Designing a nanobody against an anti-sigma factor antagonist

The target was an anti-sigma factor antagonist from Lachnospiraceae.

Target sequence: MTVEKEQNGDTLIVKICGSVDANTANDLRSELIDEFDDVRLVHFNMKDMDYISSAGLRVILEVYQILEEKEGKLIIENVREEIRDIFELTGFPKYMEFRY

Starting nanobody, numbered sequentially along the chain: QVQLQESGGGLVQAGDSLRLSCAASGRSISSLSAGWFRQAPGKEREFVAASGERTNYADSVKGRFTISRNNAKNTVYLQMNSLKPEDTAVYYCVASLILLPVPTPDPELYLYWGQGTQVTVSS

A model of the two together, with the target as the first chain:
Amino acid sequence: MTVEKEQNGDTLIVKICGSVDANTANDLRSELIDEFDDVRLVHFNMKDMDYISSAGLRVILEVYQILEEKEGKLIIENVREEIRDIFELTGFPKYMEFRY
Amino acid sequence: QVQLQESGGGLVQAGDSLRLSCAASGRSISSLSAGWFRQAPGKEREFVAASGERTNYADSVKGRFTISRNNAKNTVYLQMNSLKPEDTAVYYCVASLILLPVPTPDPELYLYWGQGTQVTVSS
């Protein structure tokens, strides 16, 4: 699993590649948790993400909480068709914006 | 942030009933999934019940335990009937950040955990 980050002003774009599972979710968390001081908008680009486990979903929720507390926004982009049901089953689309 | 405080644990006899309460602060429970896990000595944490858009129960407690809420008091309850020695555990109140369509038995989606309350069921 690899994470590419690009910040432009108050916008952080995070590209996730590979699988986010119990072995890699902490790595994703570590890449993100201290990046939000100047950030109000986060895009997760999941075009190259093959899988996400509940441990990975927990990281997404932690990011959501940080942004909600500062009136920021979280946008999830390009989730592959074969894993979209993971997000639908959690109800995430009621809380964060999804762009396909 | 959400803080959770359990109460109502204690020592009871097999066959007795007990009601656990969980007072939440920081957010309204109407916007969260909330529920209960338990842990017996030497065992892993075990899902008991949770309430989101729907309610989910562990098979071992179905028909005996009932989860409910009082949104005005920001409180979640677990009514435990027909208690067995196997129900002996520390019971933890848990909550998610969001209202789950079907509350999962996976502890990862419950970011908030209380301190726990002991329930002991003697034979």
């Amino acid at each position: 699993m690899t994470v590419e980050k690009e910040q432009n002003g108050d916008t952080l774009i995070v590209k996730i590649c590979g699988s986010v599972d119990a072995n890699t979710a902490n790595d994703l968390r570590s890449e993100l948790i201290d990046e939000f001081d100047d950030v109000r908008l986060v895009h997760f680009n999941m075009k190259d993400m093959d899988y996400i486990s509940s441990a990975g979903l927990r990281v997404i929720l932690e990011v959501y909480q940080i942004l909600e507390e500062k009136e920021g926004k979280l946008i999830i982009e390009n989730v592959r068709e074969e894993i979209r049901d993971i997000f639908e089953l959690t109800g995430f689309p009621k809380y964060m914006e999804f762009r396909y | 942030q959400v803080q959770l405080q359990e109460s109502g644990g204690g020592l009871v006899q097999a066959g007795d009933s007990l009601r656990l309460s969980c007072a939440a602060s920081g957010r309204s429970i109407s916007s969260l999934s909330a529920g209960w896990f338990r842990q017996a000595p030497g065992k892993e944490r075990e899902f008991v019940a949770a309430s989101g858009e729907r309610t989910n129960y562990a098979d071992s407690v179905k028909g005996r335990f009932t989860i409910s809420r009082n949104n005005a008091k920001n409180t979640v309850y677990l009514q435990m009937n027909s208690l067995k020695p196997e129900d002996t555990a520390v019971y933890y109140c848990v909550a998610s950040l969001i209202l789950l369509p079907v509350p999962t038995p996976d502890p990862e989606l419950y970011l908030y955990w209380g301190q726990g309350t002991q329930v002991t069921v003697s034979s």

All structures and binding effects described here were predicted by computation, and none was measured.

Step 1. Ile98Val/Tyr110Thr shortened two side chains in the binder's CDR3. Ile98 had rested against target Leu61, Phe92 and Tyr95, while Tyr110 had grazed target Arg58. Given these mutations, the model expected greatly diminished binding. It could not place the variant reliably, and neither mutation could be blamed alone. The starting sequence remained the working design.

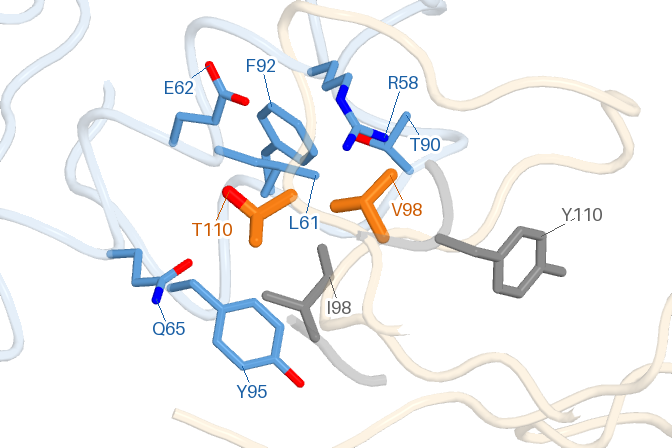
Ile98Val/Tyr110Thr laid onto the earlier pose, with old side chains gray, new ones orange, and target residues, including Arg58, Leu61, Phe92 and Tyr95, blue. The close-ups each come from a single predicted structure, whose polar contacts are dashed; the text counts only contacts that most of the models share.

Step 2. Leu111Glu replaced a CDR3 leucine that lay against target Arg58 and Leu61. Predicted affinity fell sharply relative to the working design, and the mutation was dropped. No dependable complex emerged. Although glutamate can pair with arginine, this helical surface probably needed nonpolar cover more than a countercharge.

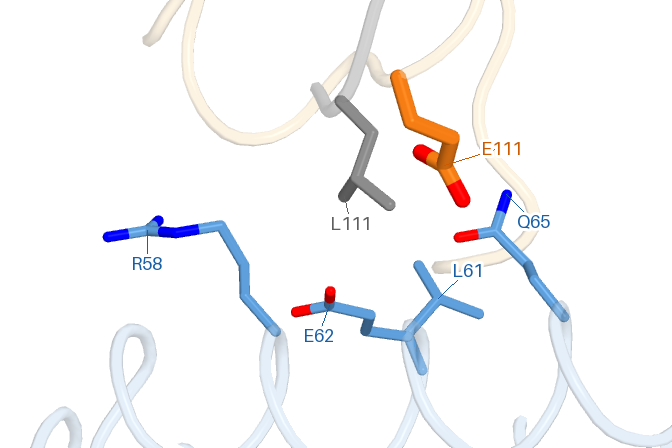
Leu111Glu beside target Arg58, Leu61, Glu62 and Gln65.

Step 3. Arg27Asn altered the CDR1 residue that formed a salt bridge with target Glu68. The modelled complex bound far less tightly than the working design, so arginine stayed. The variant's position was uncertain, but a short, neutral asparagine could not have supplied the ion pair, which may explain the loss.

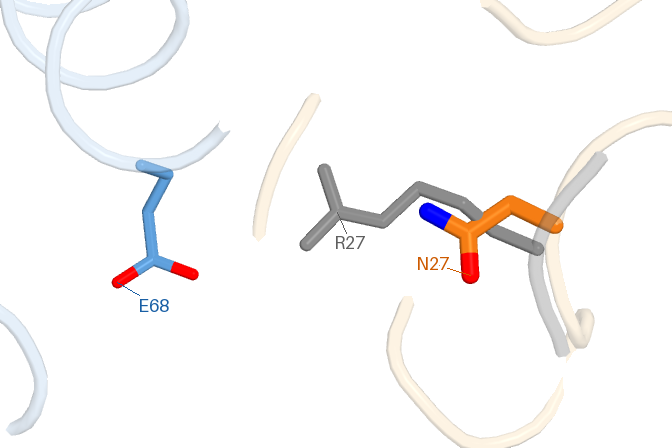
Arg27Asn with target Glu68.

Step 4. Leu109Tyr put an aromatic ring in CDR3 where leucine had touched target Leu57. The variant was predicted to be a much worse binder than the working design and was set aside. It found no convincing placement, perhaps because the larger, rigid ring did not fit leucine's space.

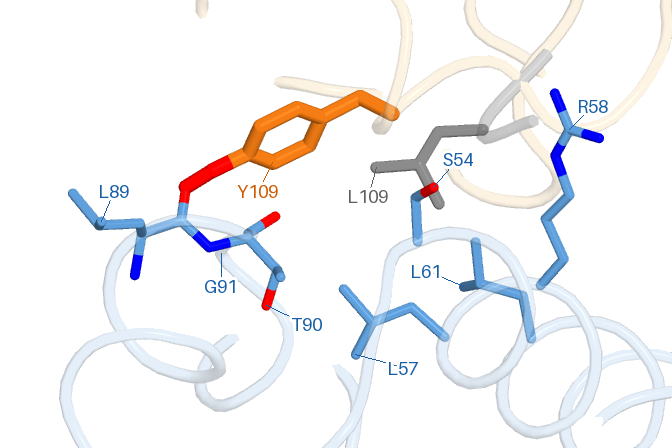
Leu109Tyr among target residues including Leu57, Arg58, Leu61 and Thr90.

Step 5. Ser31Val changed a CDR1 serine that only brushed target Tyr95. The computed effect on binding was about neutral, and serine was retained. Valine made the same glancing contact, as might be expected at the rim of an interface. Elsewhere, binder Gln1 gained packing against target Glu69, to no evident benefit.

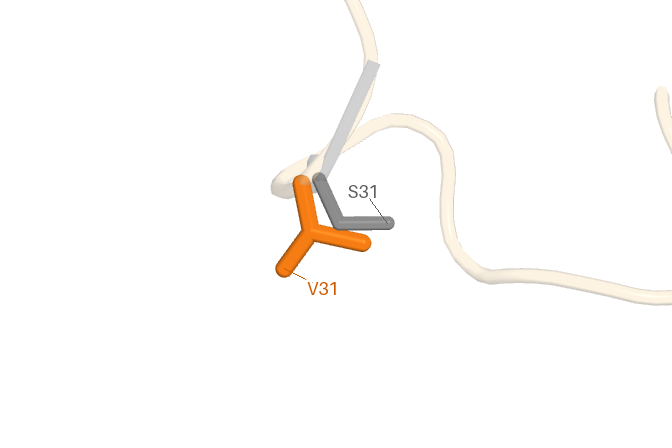
Ser31Val, with no target residue close enough to be drawn.

Step 6. Arg54Leu/Glu108Asn removed two charges from the binder. Arg54, in CDR2, had no lasting contact with the target. Glu108, in CDR3, had leaned on target Ser54 and Ala55 and made a backbone hydrogen bond to target Arg58. With both mutations introduced, we saw tighter predicted binding, and this became the working design. Leu54 still had no regular partner. Asn108 kept the backbone bond and the packing against target Ser54, and added a hydrogen bond to that serine, while binder Tyr112 settled against target Gln65. The new bond was a plausible cause, but neither mutation was tested alone.

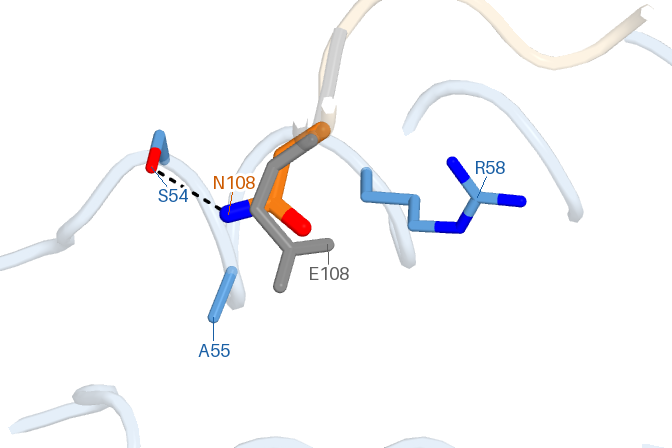
Glu108Asn beside target Ser54, Ala55 and Arg58.

Step 7. Arg27Ser/Leu111Gly trimmed both the arginine paired with target Glu68 and the leucine covering target Arg58 and Leu61. Given this pair, the model expected much weaker binding, and the working design stood. No trustworthy arrangement was found. Losing the salt bridge, the nonpolar packing or both could have been responsible.

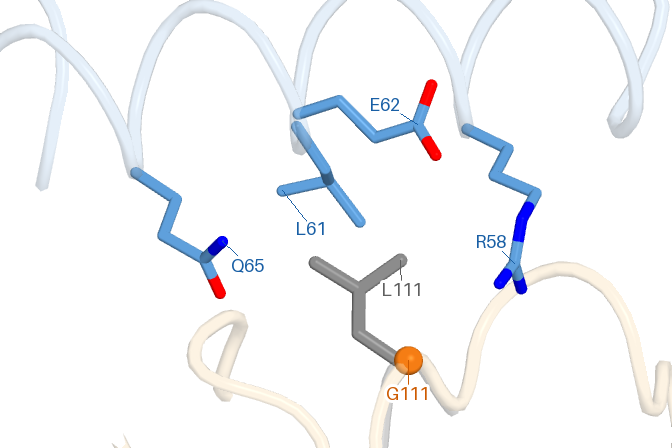
Leu111Gly laid onto the earlier pose, near target Arg58, Leu61, Glu62 and Gln65.

Step 8. Arg27Asn was tried again, now in the updated working design, where arginine still paired with target Glu68. Predicted affinity fell, and the mutation was discarded. This time the complex could be modelled, and Asn27 held no stable contact in it. Binder Asn108 gained packing against target Arg58, apparently too little to replace the salt bridge.

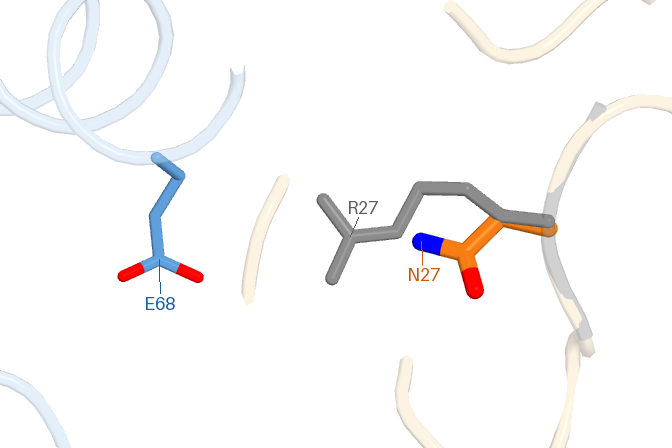
Arg27Asn shown with target Glu68.

Step 9. Leu97Thr/Asn108Ser changed two CDR3 residues. Leu97 had lain against target Tyr64 and Gln65, and Asn108 had hydrogen-bonded to target Ser54 and Arg58, the latter through backbone. The complex was predicted to be far looser than that of the working design, and neither mutation was kept. Its geometry was unresolved. Reduced nonpolar surface and shorter polar reach were both possible causes.

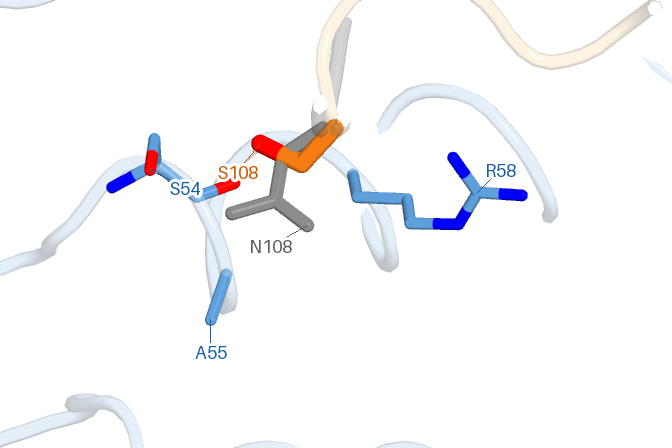
Asn108Ser laid onto the earlier pose, near target Ser54, Ala55 and Arg58.

Step 10. Ile98Lys put a long, charged side chain where isoleucine had packed against target Leu61, Phe92 and Tyr95. The variant was predicted to be a far better binder and became the working design. Lys98 made backbone hydrogen bonds to target Lys94 and Tyr95, and its neighbors changed roles. Binder Leu99 gave up its backbone bond to target Tyr95 and took over the packing against target Leu61 and Phe92. Binder Leu97 reached target Tyr95, while binder Pro101 left target Thr90 and Gly91. Lysine formed no salt bridge, so the gain probably came from a rearranged loop that kept the hydrophobic patch covered.

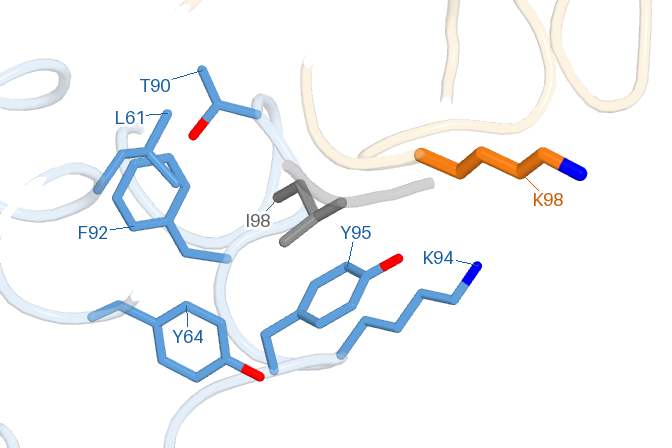
Ile98Lys among target residues including Leu61, Phe92, Lys94 and Tyr95.

Step 11. Ser31Thr added a methyl group to a CDR1 residue that by now had no persistent target contact. The effect on predicted binding was roughly neutral, and the working design was unchanged. Binder Leu111 picked up contact with target Arg58, but threonine itself stayed unengaged, again suggesting a peripheral position.

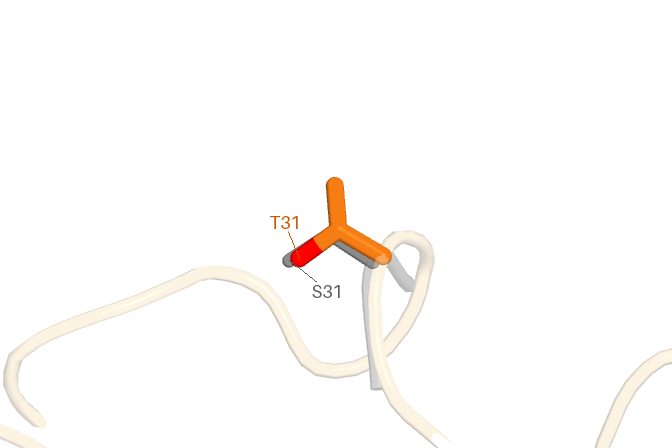
Ser31Thr, with no target residue near enough to appear.

Step 12. Leu100Phe/Leu111Gly enlarged one CDR3 side chain and removed another. Leu100 had touched target Thr90 and Gly91, and Leu111 had spanned target Leu61, Glu62 and Gln65. On introducing the pair, we saw much looser predicted binding, so both leucines stayed. The model settled on no clear complex. The result agreed with earlier losses on replacing Leu111, although Phe100 may also have contributed.

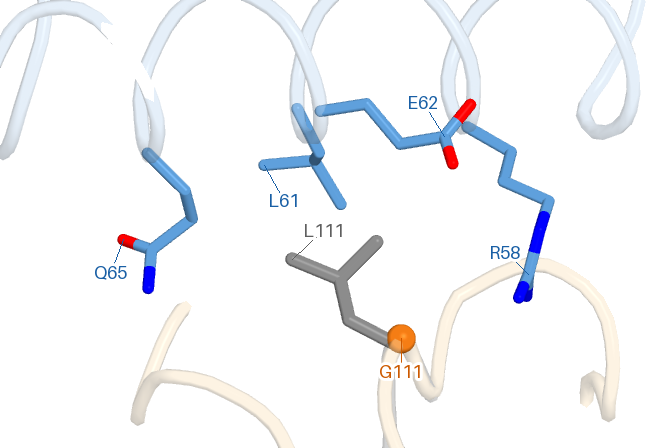
Leu111Gly overlaid on the earlier pose, with target Arg58, Leu61, Glu62 and Gln65.

Step 13. Leu99Ser put a small polar residue where leucine had covered target Leu61, Phe92 and Tyr95. Given this mutation, the model expected severely diminished binding, and it was not adopted. The variant could not be positioned with confidence. Serine probably offered too little nonpolar surface for this patch.

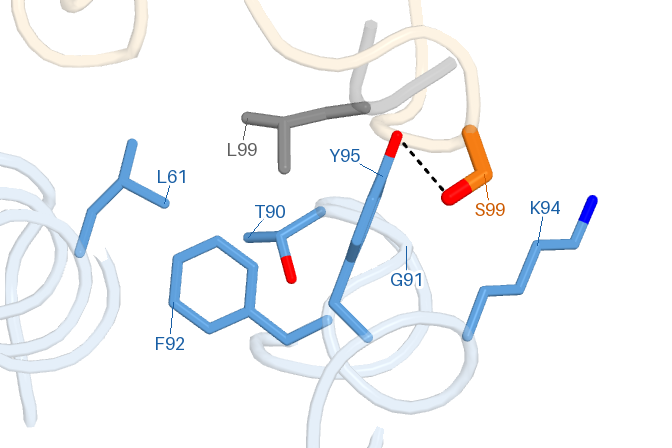
Leu99Ser facing target residues including Leu61, Phe92 and Tyr95.

Step 14. Ser96Gly removed a side chain near the start of CDR3 that had no consistent target contact. Predicted affinity rose, and the variant became the working design. Glycine had no such contact either, but binder Leu109 gained packing against target Leu61, as did binder Leu111 against target Arg58. Glycine's backbone freedom may have let the loop seat more closely.

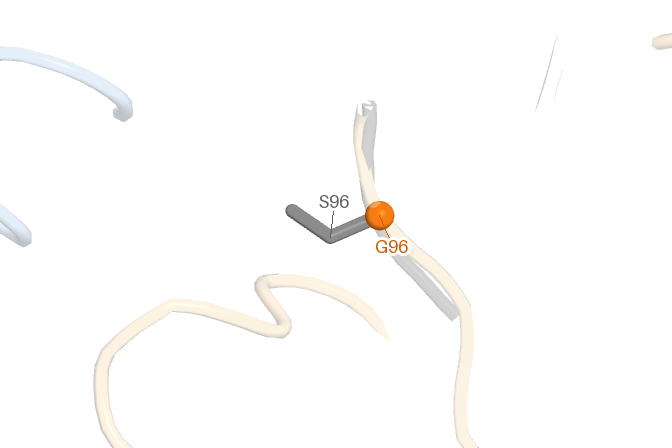
Ser96Gly, with no target residue within drawing distance.

Step 15. Tyr110Ser removed the ring from a CDR3 residue that now made a backbone hydrogen bond to target Arg58. The modelled complex bound much less tightly than the working design, and tyrosine was kept. No reliable structure resulted, and the backbone contact alone did not explain the loss. The ring may have supported the loop's shape.

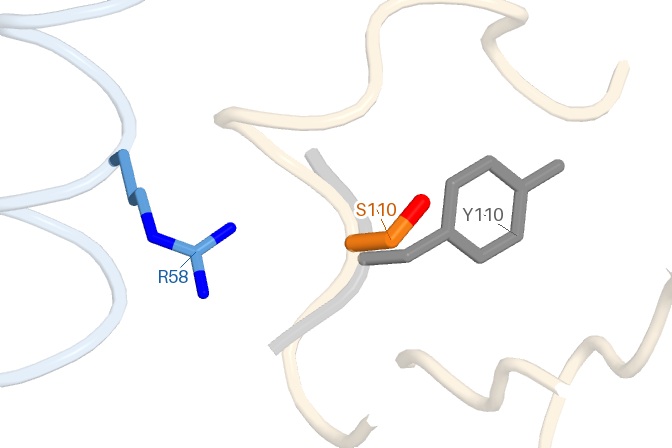
Tyr110Ser laid onto the earlier pose, beside target Arg58.

Step 16. Leu109His placed a polar ring where leucine had met target Leu61. The variant was predicted to be a far poorer binder than the working design and was dropped. Its placement was uncertain. As with tyrosine, a flat, more polar side chain seemed a poor substitute for leucine.

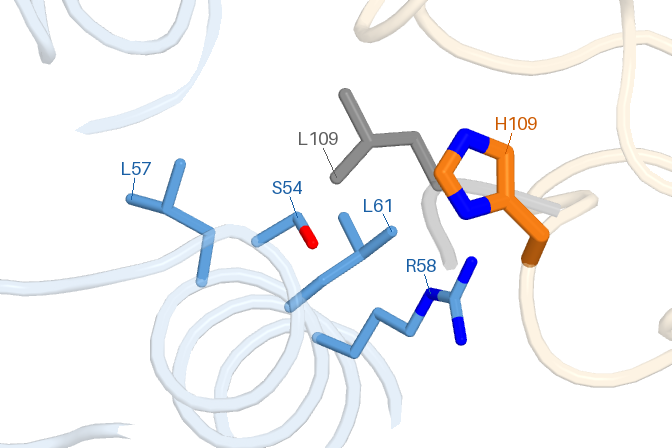
Leu109His with target Ser54, Leu57, Arg58 and Leu61.

Step 17. Leu99Ile moved the branch point of the side chain lying against target Leu61, Gly91, Phe92 and Tyr95. The computed effect on binding was strongly detrimental, so leucine stayed. Ile99 still touched the first three but exchanged target Tyr95 for Thr90, and binder Leu100 lost contact with target Gly91. Since both isomers are hydrophobic, shape was the likely issue.

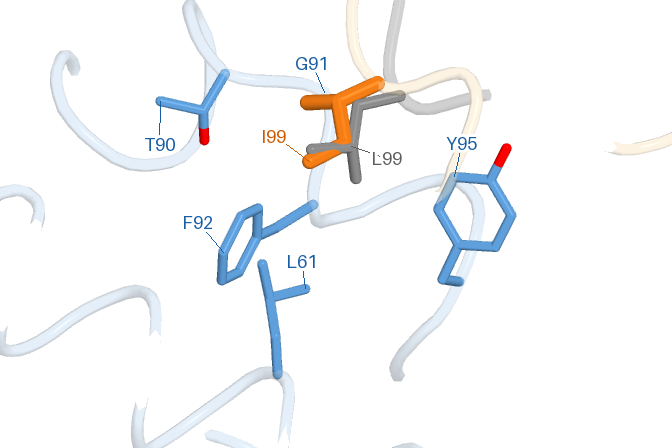
Leu99Ile with target Leu61, Thr90, Gly91, Phe92 and Tyr95.

Step 18. Leu109Gly deleted a side chain that rested on target Leu61. With it introduced, we saw far weaker predicted binding, and the working design stood. No well-defined complex formed in the model. Together with the two ring substitutions, this suggested that the site needed filling by something of leucine's size and character.

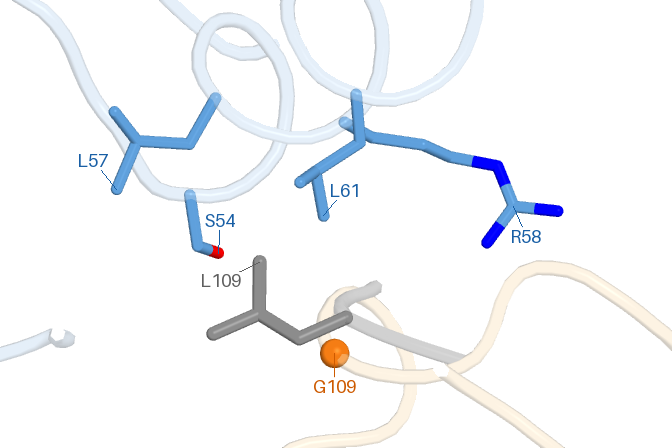
Leu109Gly laid onto the earlier pose, near target Ser54, Leu57, Arg58 and Leu61.

The best design overall came from step 14 and carried Arg54Leu/Ser96Gly/Ile98Lys/Glu108Asn. It was predicted to bind far better than the starting nanobody, and its interface was modelled with confidence.

Final sequence: QVQLQESGGGLVQAGDSLRLSCAASGRSISSLSAGWFRQAPGKEREFVAASGELTNYADSVKGRFTISRNNAKNTVYLQMNSLKPEDTAVYYCVAGLKLLPVPTPDPNLYLYWGQGTQVTVSS

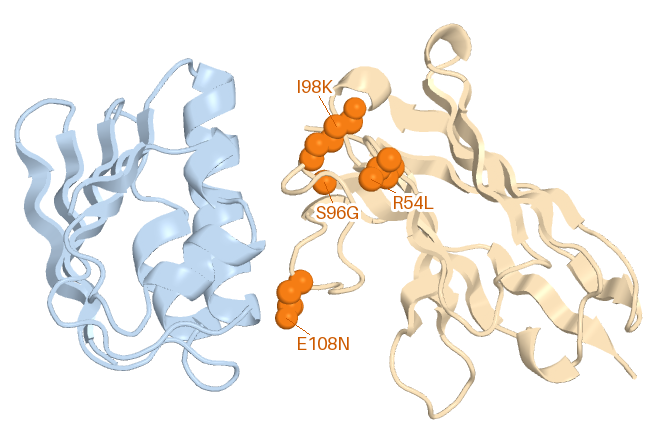
The whole final complex, with the target pale blue, the binder pale orange, and side chains that differ from the start as orange spheres.

The predictions favored a CDR3 that laid leucines across the target's helical face. Binder Leu99 covered target Leu61, Gly91, Phe92 and Tyr95, Leu109 met target Leu61, and Leu111 spanned target Arg58, Leu61, Glu62 and Gln65. Binder Leu97 and Leu100 extended this packing, though neither was mutated alone. Lysine was preferred to isoleucine at binder position 98, and glycine to serine at 96, probably for how they arranged the loop.

Around this core, the predictions favored binder Arg27 paired with target Glu68. Hydrogen bonds linked binder Asp106 and Asn108 to target Ser54, and binder Tyr112 to target Gln65, although their separate contributions were untested. Binder position 31 tolerated valine and threonine. The binder changes to avoid, by these predictions, were losing the arginine at 27, placing serine or even isoleucine at 99, putting a polar ring or glycine at 109, reducing Tyr110 to a small polar residue, and placing glutamate, or probably glycine, at 111.